# Changes to a minibinder against a phage head-tail connector protein

The target is a phage head-tail connector protein from Bacillaceae.

Target sequence: MEVQQVKDILTIKNDKHDVYLTAVLPLFEEKIKKRANNRFLNKDGTEELPVDLQHTLAKWIEWDMNTKAGLESRRMGDVSYNYDNEMPDFVKRDIAPHRKLRFV

Starting binder sequence: SPEEALERIISSFRVTFEGPPDEDNRDLIEQFERGLRALERRIRRYIRRNGLENSREARRVMRRFKRAARRSYREFLRQIRRGRVDIRL

Folding the sequences together gives this model.
């Protein structure tokens, strides 16, 4: 999935986030593929997420950008802030029907 | 030998998965169940094509398959909770 595709889904019309998007997009896409245990291979050997997961990936990136901005502006104490590498529940739910056992 | 051929069909069944732990694995459980049913169909097809419906050896292998399938299902349920599966019959 390409940075421009994410920008189109999220209606981002400038380049302000391109460094961030370039860095996180391949990482998040790989996490989706690994959780699904599915490379989403096309016949030509290229990897391509199905359309519903392309939208999920874009929404995850949007959530991540907003969450990090919200954390930096947090005015209240908290909370044992457990940074984990766990993906949001809405992403996990969208991945579930795409998960595959490998019959070797 | 027909018994050896049936055992080769059964031992061809290997299932792997690697992913993070998850509480809801209904989708993967259904896939495993479908895989076991497909294997059973393949065993029965071999029996039919080779005239083994009345064979003591084929019946013995079918009983062993069903016991192994039940054990492998329980083991699959344990392994999938941890997100790492490697199951053989």
């Amino acid at each position: 999935m390409e940075v421009q595709q994410v920008k189109d889904i999220l209606t981002i019309k400038n380049d302000k986030h391109d460094v961030y998007l370039t860095a996180v997009l391949p990482l998040f896409e790989e996490k989706i593929k690994k959780r699904a245990n599915n490379r989403f291979l096309n016949k030509d050997g290229t990897e391509e997420l199905p359309v519903d997961l392309q939208h999920t990936l874009a929404k995850w990136i949007e959530w991540d950008m907003n969450t990090k901005a919200g954390l930096e502006s947090r005015r209240m104490g908290d909370v044992s802030y457990n940074y984990d590498n766990e993906m949001p529940d809405f992403v996990k739910r969208d991945i579930a029907p795409h998960r595959k056992l490998r019959f070797v | 030998s027909p018994e050896e051929a049936l055992e080769r069909i059964i031992s061809s069944f290997r299932v792997t998965f690697e992913g993070p732990p998850d509480e809801d694995n209904r989708d993967l459980i259904e896939q495993f169940e479908r895989g076991l049913r497909a294997l059973e169909r393949r065993i029965r097809r071999y029996i039919r094509r080779n005239g083994l419906e009345n064979s003591r050896e084929a019946r013995r292998v079918m009983r062993r398959f069903k016991r192994a399938a039940r054990r492998s299902y329980r083991e699959f349920l344990r392994q999938i909770r941890r997100g790492r599966v490697d199951i053989r019959l």

All structures and effects described here are computed predictions, unverified by experiment.

## Step 1

For L to A at position 28 and Q to N at position 31, the predicted change in binding is a large decrease. Both residues lie in the binder's second helix, where L28 rests against target R99, K100 and L101, and Q31 hydrogen-bonds to the backbone of R99 and L101. The variant has no reliable placement, possibly because the shorter side chains cannot reach this stretch.

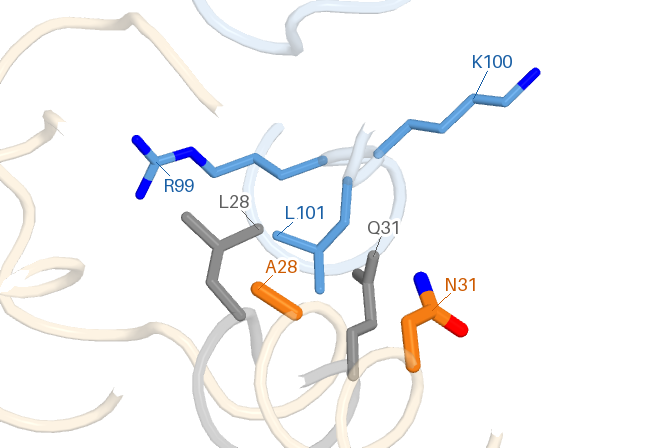
Q31N and L28A near target R99, K100 and L101, with old side chains in gray, new ones in orange and target residues in blue. Dashes in these pictures mark polar contacts in a single prediction; a bond that most other predictions lack is treated as absent in the text.

## Step 2

With F to N at position 17 and L to I at position 28, predicted binding deteriorates versus the running best. F17, on the binder's strand, touches target N37 and L101. N17 hydrogen-bonds to N37 but leaves L101, while I28 keeps leucine's partners. Binder D27 also loses its salt bridge to target R99. The new hydrogen bond may not repay these losses.

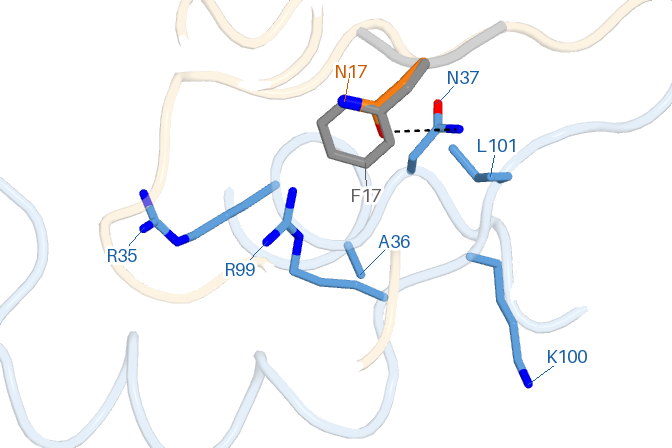
F17N beside target N37 and L101.

## Step 3

Modeling E to D at position 18, L to V at position 28 and Q to M at position 31 appears to impair binding severely. Binder E18 only grazes target K34 and N37, whereas the helix changes trim a nonpolar contact and remove a hydrogen-bonding amide. No dependable complex emerges, so the cause is unresolved.

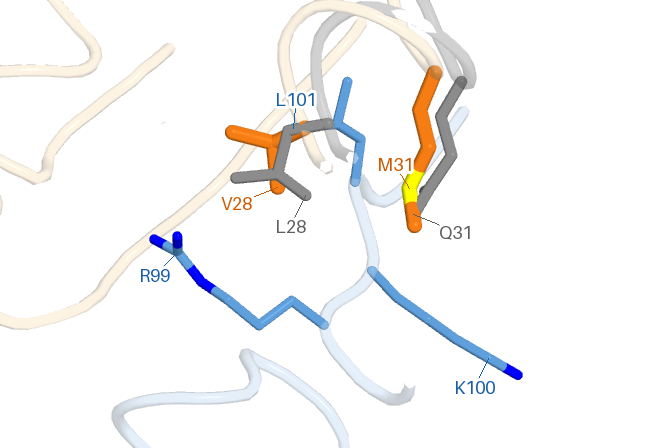
Q31M and L28V with target R99, K100 and L101.

## Step 4

If the binder takes on F to T at position 17, P to E at position 21 and Q to E at position 31, its engagement will likely be greatly impaired. Binder P21, in a loop, has no lasting target contact, but F17 and Q31 both meet target L101. Disturbing both may explain why the model cannot settle on a binding mode.

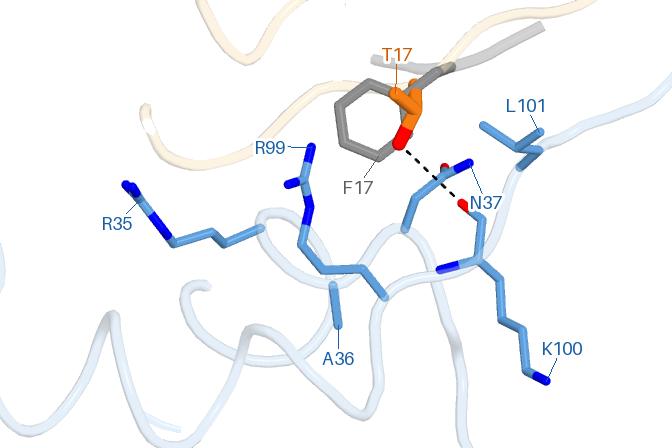
F17T near target N37 and L101.

## Step 5

For F to Y at position 17 and Q to E at position 31, the prediction is a decrease in binding. Binder Y17 retains target N37 and L101. E31 touches target K100, L101 and F103 and keeps the hydrogen bond to L101, but loses that to R99, plausibly because a carboxylate cannot donate one. Binder D22 also loses its salt bridge to target R35.

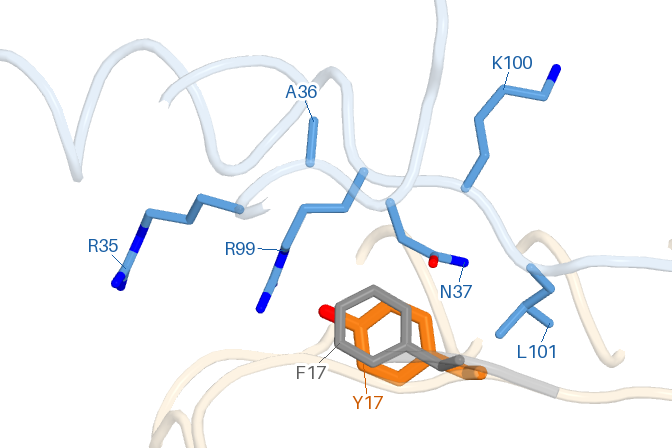
F17Y beside target N37 and L101.

## Step 6

With E to K at position 18, L to E at position 28 and Q to R at position 31, predicted binding falls far below the running best. The variant's position on the target is uncertain. Charges replace the neutral binder residues facing target R99 to L101, and may be poorly accommodated around the leucine.

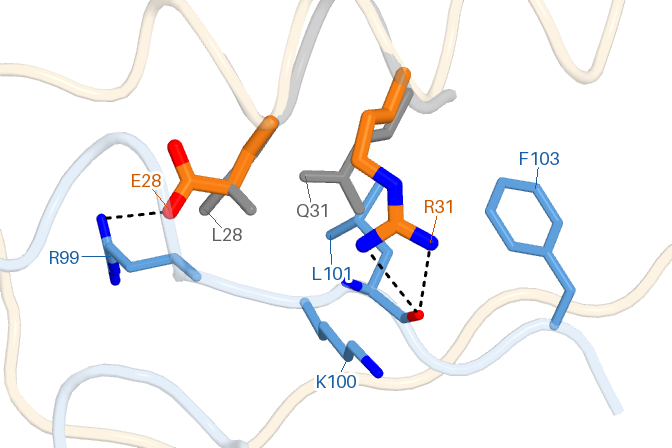
Q31R and L28E with target R99, K100, L101 and F103.

## Step 7

The model indicates that F to Y at position 17 with L to F at position 28 impairs binding. Both new rings keep their predecessors' partners, including target L101, and binder Q31 gains contact with target K100. These contacts do not explain the decline.

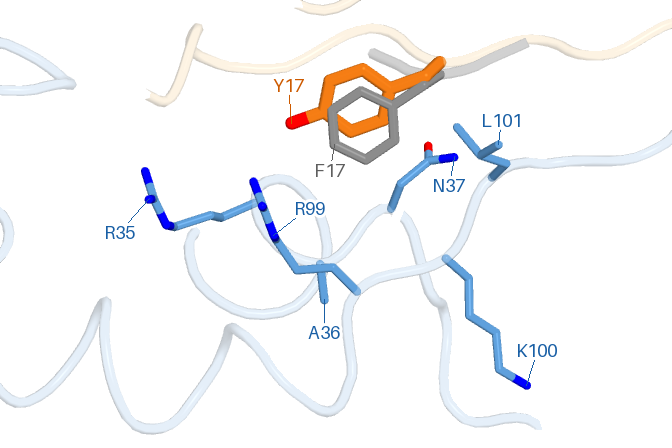
F17Y with target R35 to N37 and R99 to L101.

## Step 8

Given T to D at position 16, L to R at position 28 and F to L at position 32, engagement will likely be much weaker. Binder T16 pairs backbone to backbone with target R102, while L28 and F32 adjoin target L101. No trustworthy arrangement is found. Aspartate's low strand preference and a less hydrophobic setting for L101 could both contribute.

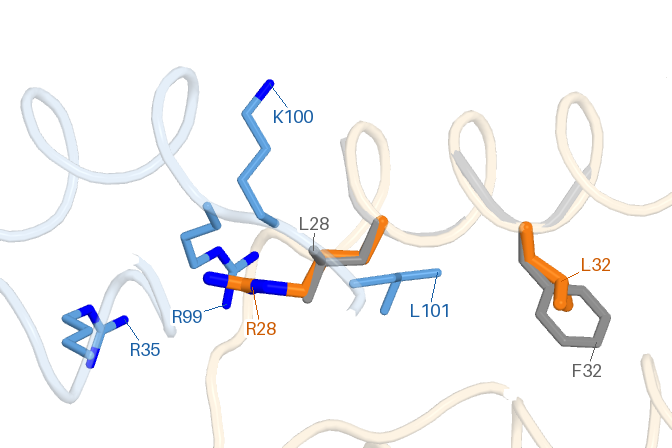
L28R and F32L, laid onto the earlier design's pose, near target R35 and R99 to L101.

## Step 9

For F to H at position 17 and P to Y at position 20, computed binding decreases. Binder H17 still meets target N37 and L101, Y20 replaces proline against target R35, and T16 gains a backbone hydrogen bond to N37. The contacts offer no clear cause, although histidine is more polar and the loop loses proline's rigidity.

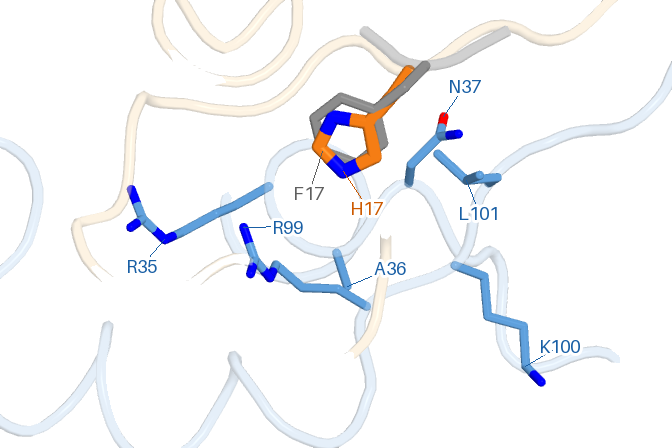
F17H beside target N37 and L101.

## Step 10

With D to Y at position 27 and R to T at position 82, predicted binding improves greatly over the running best. In the second helix, D27's salt bridge to target R99 gives way to a ring lying against target A96 and P97. Binder P20 gains a backbone hydrogen bond to R99, while D24 and N25 lose their hydrogen bonds to it.

Position 82, in the third helix, has no persistent target contact before or after. Covering the nonpolar patch with tyrosine is therefore the likelier source of the gain, though it is not tested alone. Both changes are carried forward.

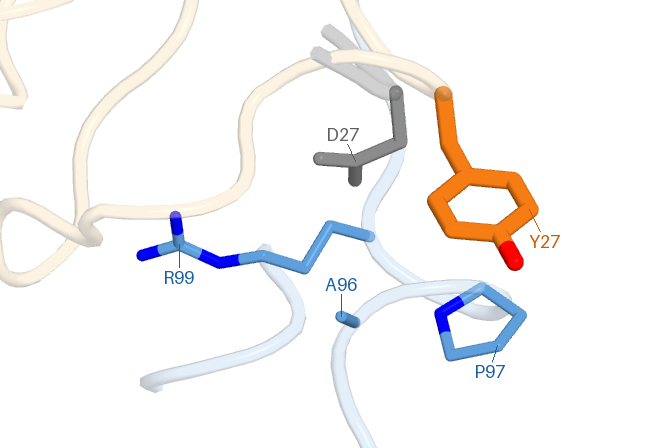
D27Y with target A96, P97 and R99.

## Step 11

Modeling E to D at position 18, G to A at position 19 and R to K at position 81 appears to enhance binding. Binder E18 and G19 only skim the target, whereas D18 makes a backbone hydrogen bond to target N37 and A19 rests against target R35. Position 81 stays off the interface. A closer fit where the strand enters the loop may outweigh the lost salt bridge between binder D22 and target R99. All three changes join the running best.

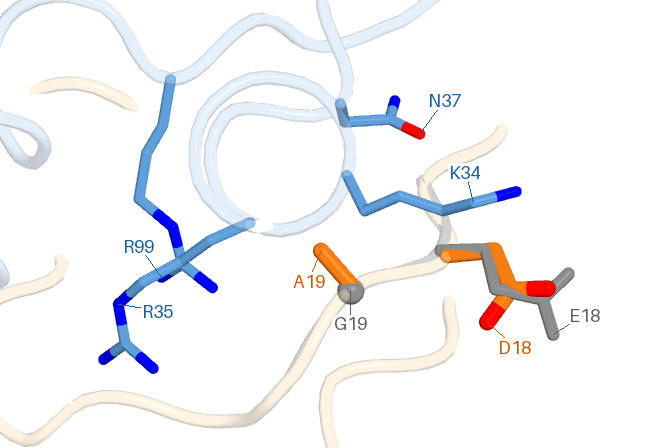
G19A and E18D with target K34, R35, N37 and R99.

## Step 12

If the binder takes on P to V at position 21 and F to E at position 76, its engagement will likely be severely impaired. In the running best, P21 makes a backbone hydrogen bond to target R35, which V21 only brushes. E76 loses the third helix's contact with target L101, and its charge may also disturb the binder's core.

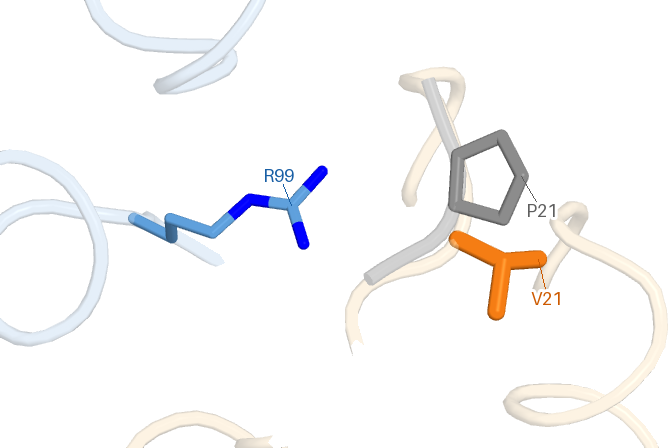
P21V with target R99.

## Step 13

For F to W at position 17, D to V at position 22 and L to I at position 28, the predicted decrease in binding is large. Binder W17 keeps F17's partners, by now target N37 and R99 to L101. V22 touches target R99 but cannot form the salt bridge to R35, and I28 loses target K100. The missing charge pair is one plausible cause.

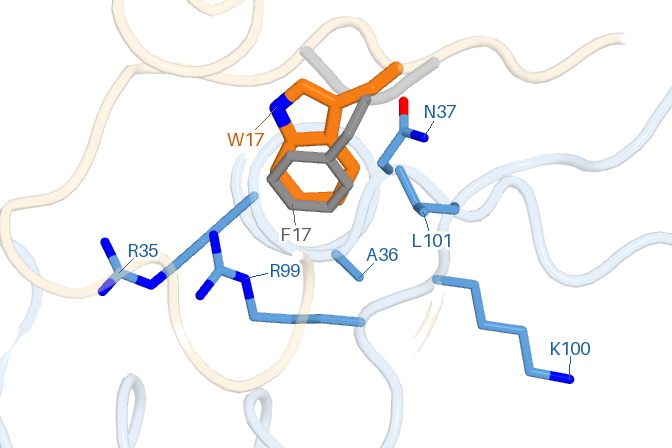
F17W with target N37 and R99 to L101.

## Step 14

With F to A at position 13, R to N at position 14 and V to L at position 15, predicted binding deteriorates versus the running best. Binder A13 loses the ring's contact with target F103. N14 retains backbone pairing with target V104 but not the packing against it, and L15 still meets L101 and F103. Reduced coverage of the target's tail may be responsible.

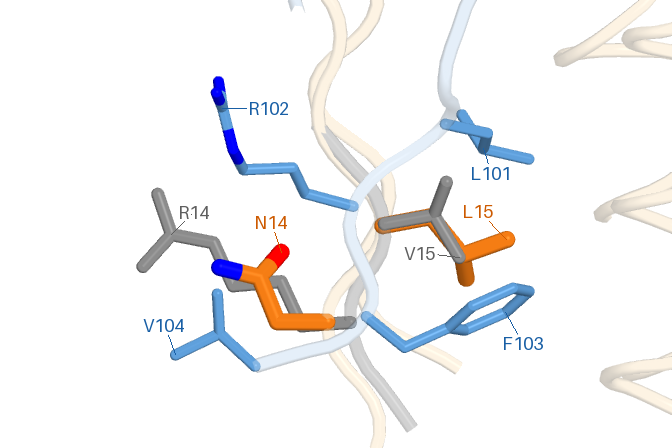
V15L and R14N along target L101 to V104.

## Step 15

The model suggests that F to L at position 17, L to A at position 28 and F to M at position 32 together impair binding. Binder L17 and A28 both lose target R99 and K100, and M32 scarcely reaches L101. Binder D22 regains its salt bridge to R99 and D24 meets target A96, apparently too little to offset the looser packing.

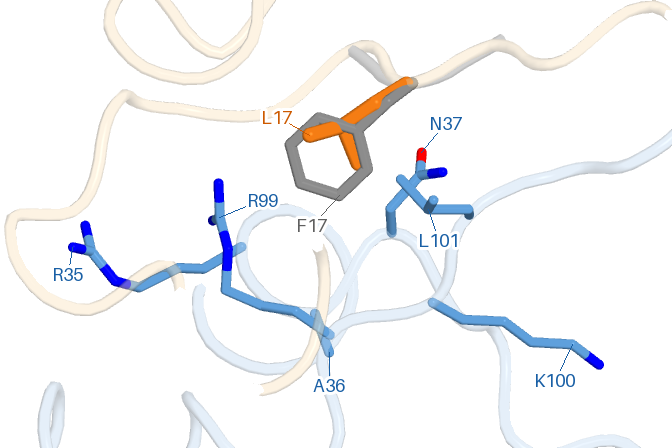
F17L with target N37 and R99 to L101.

## Step 16

Given F to Y at position 17, P to E at position 20 and L to N at position 28, engagement will likely be far weaker. Binder Y17 and N28 hydrogen-bond to target R99, and E20 and D22 gain salt bridges to R35 and R99, respectively. However, N28 keeps its packing only at L101, and the loop loses a proline. Polar gains seem a poor substitute for fit here.

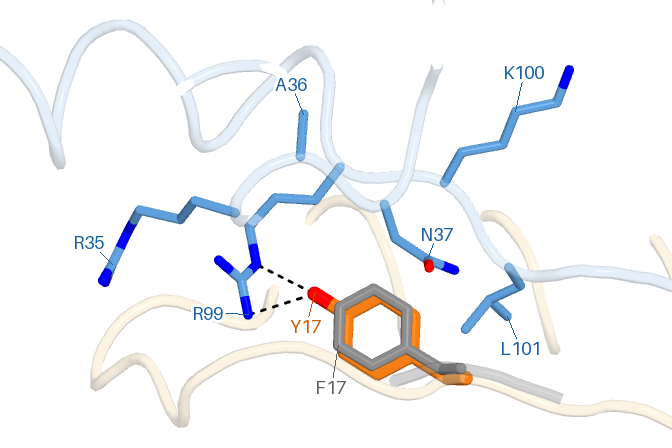
F17Y near target N37, R99 and L101.

## Step 17

For F to W at position 17 and D to Q at position 22, computed binding drops sharply. Binder W17 keeps the same partners, while Q22 trades the salt bridge to target R35 for a hydrogen bond to R99. Binder A19 and P20 also leave R35. As in step 13, the larger ring and the lost charge cannot be separated.

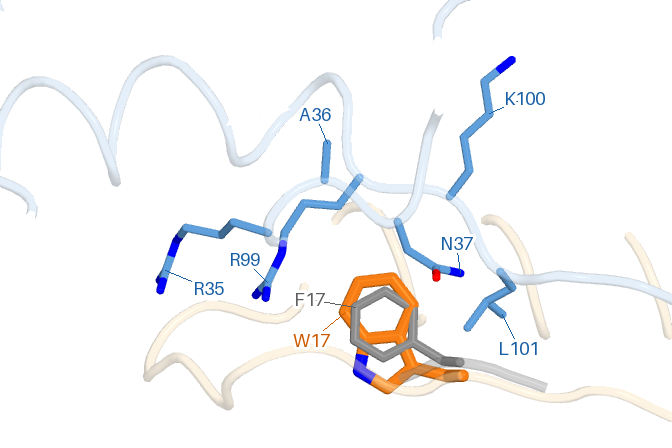
F17W near target R35, N37 and L101.

## Step 18

With L to V at position 28 and Q to M at position 31, predicted binding holds about steady versus the running best. Binder V28 loses target K100, which M31 now touches, and both meet L101. Nonpolar contact may compensate for glutamine's lost hydrogen bonds. The same pair fares badly in step 3, so tolerance seems to depend on the other changes since adopted. The pair is not carried forward.

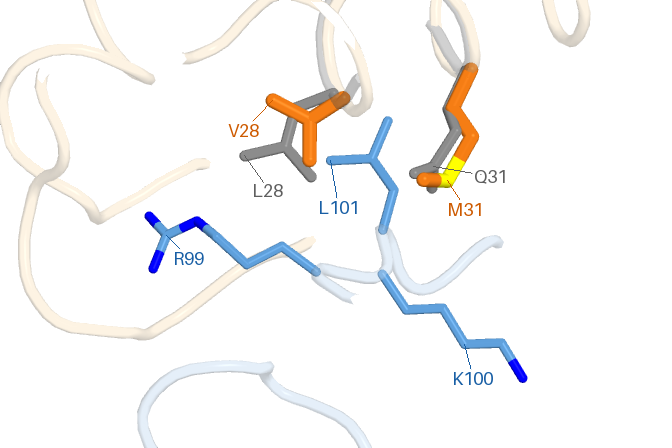
Q31M and L28V against target R99, K100 and L101.

## Final design

The best design overall comes from step 11 and carries D18, A19, Y27, K81 and T82. It is predicted to bind far better than the start, with a confidently modeled interface.

Final sequence: SPEEALERIISSFRVTFDAPPDEDNRYLIEQFERGLRALERRIRRYIRRNGLENSREARRVMRRFKRAARRSYREFLRQIKTGRVDIRL

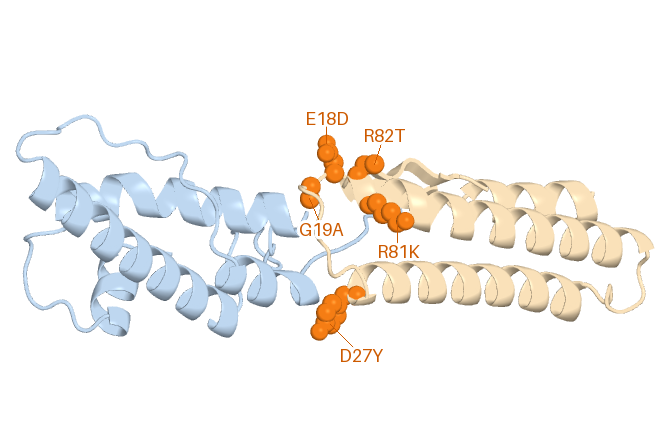
The final complex, with the target in pale blue, the binder in pale orange and side chains that differ from the start as orange spheres.

## What the predictions favor

The predictions favor a binder that pairs with the target's tail and surrounds its L101. Binder R14 and T16 provide backbone pairing with target V104 and R102, while F13 and V15 cover F103. Binder V15, F17, L28, F32 and F76 supply nonpolar side chains around L101, and Q31 hydrogen-bonds to the adjacent backbone. Every variant replacing F17 fares worse, although none changes it alone.

The largest gain accompanies tyrosine at binder position 27, over target A96 and P97. Target R35 and N37 appear best served by binder D18, a small A19, prolines at 20 and 21, and an acidic D22.

The predictions disfavor shrinking several nonpolar residues together, placing charges around target L101, and trading packing for extra polar bonds. Since all changes are made in groups, these preferences for individual positions remain inferences.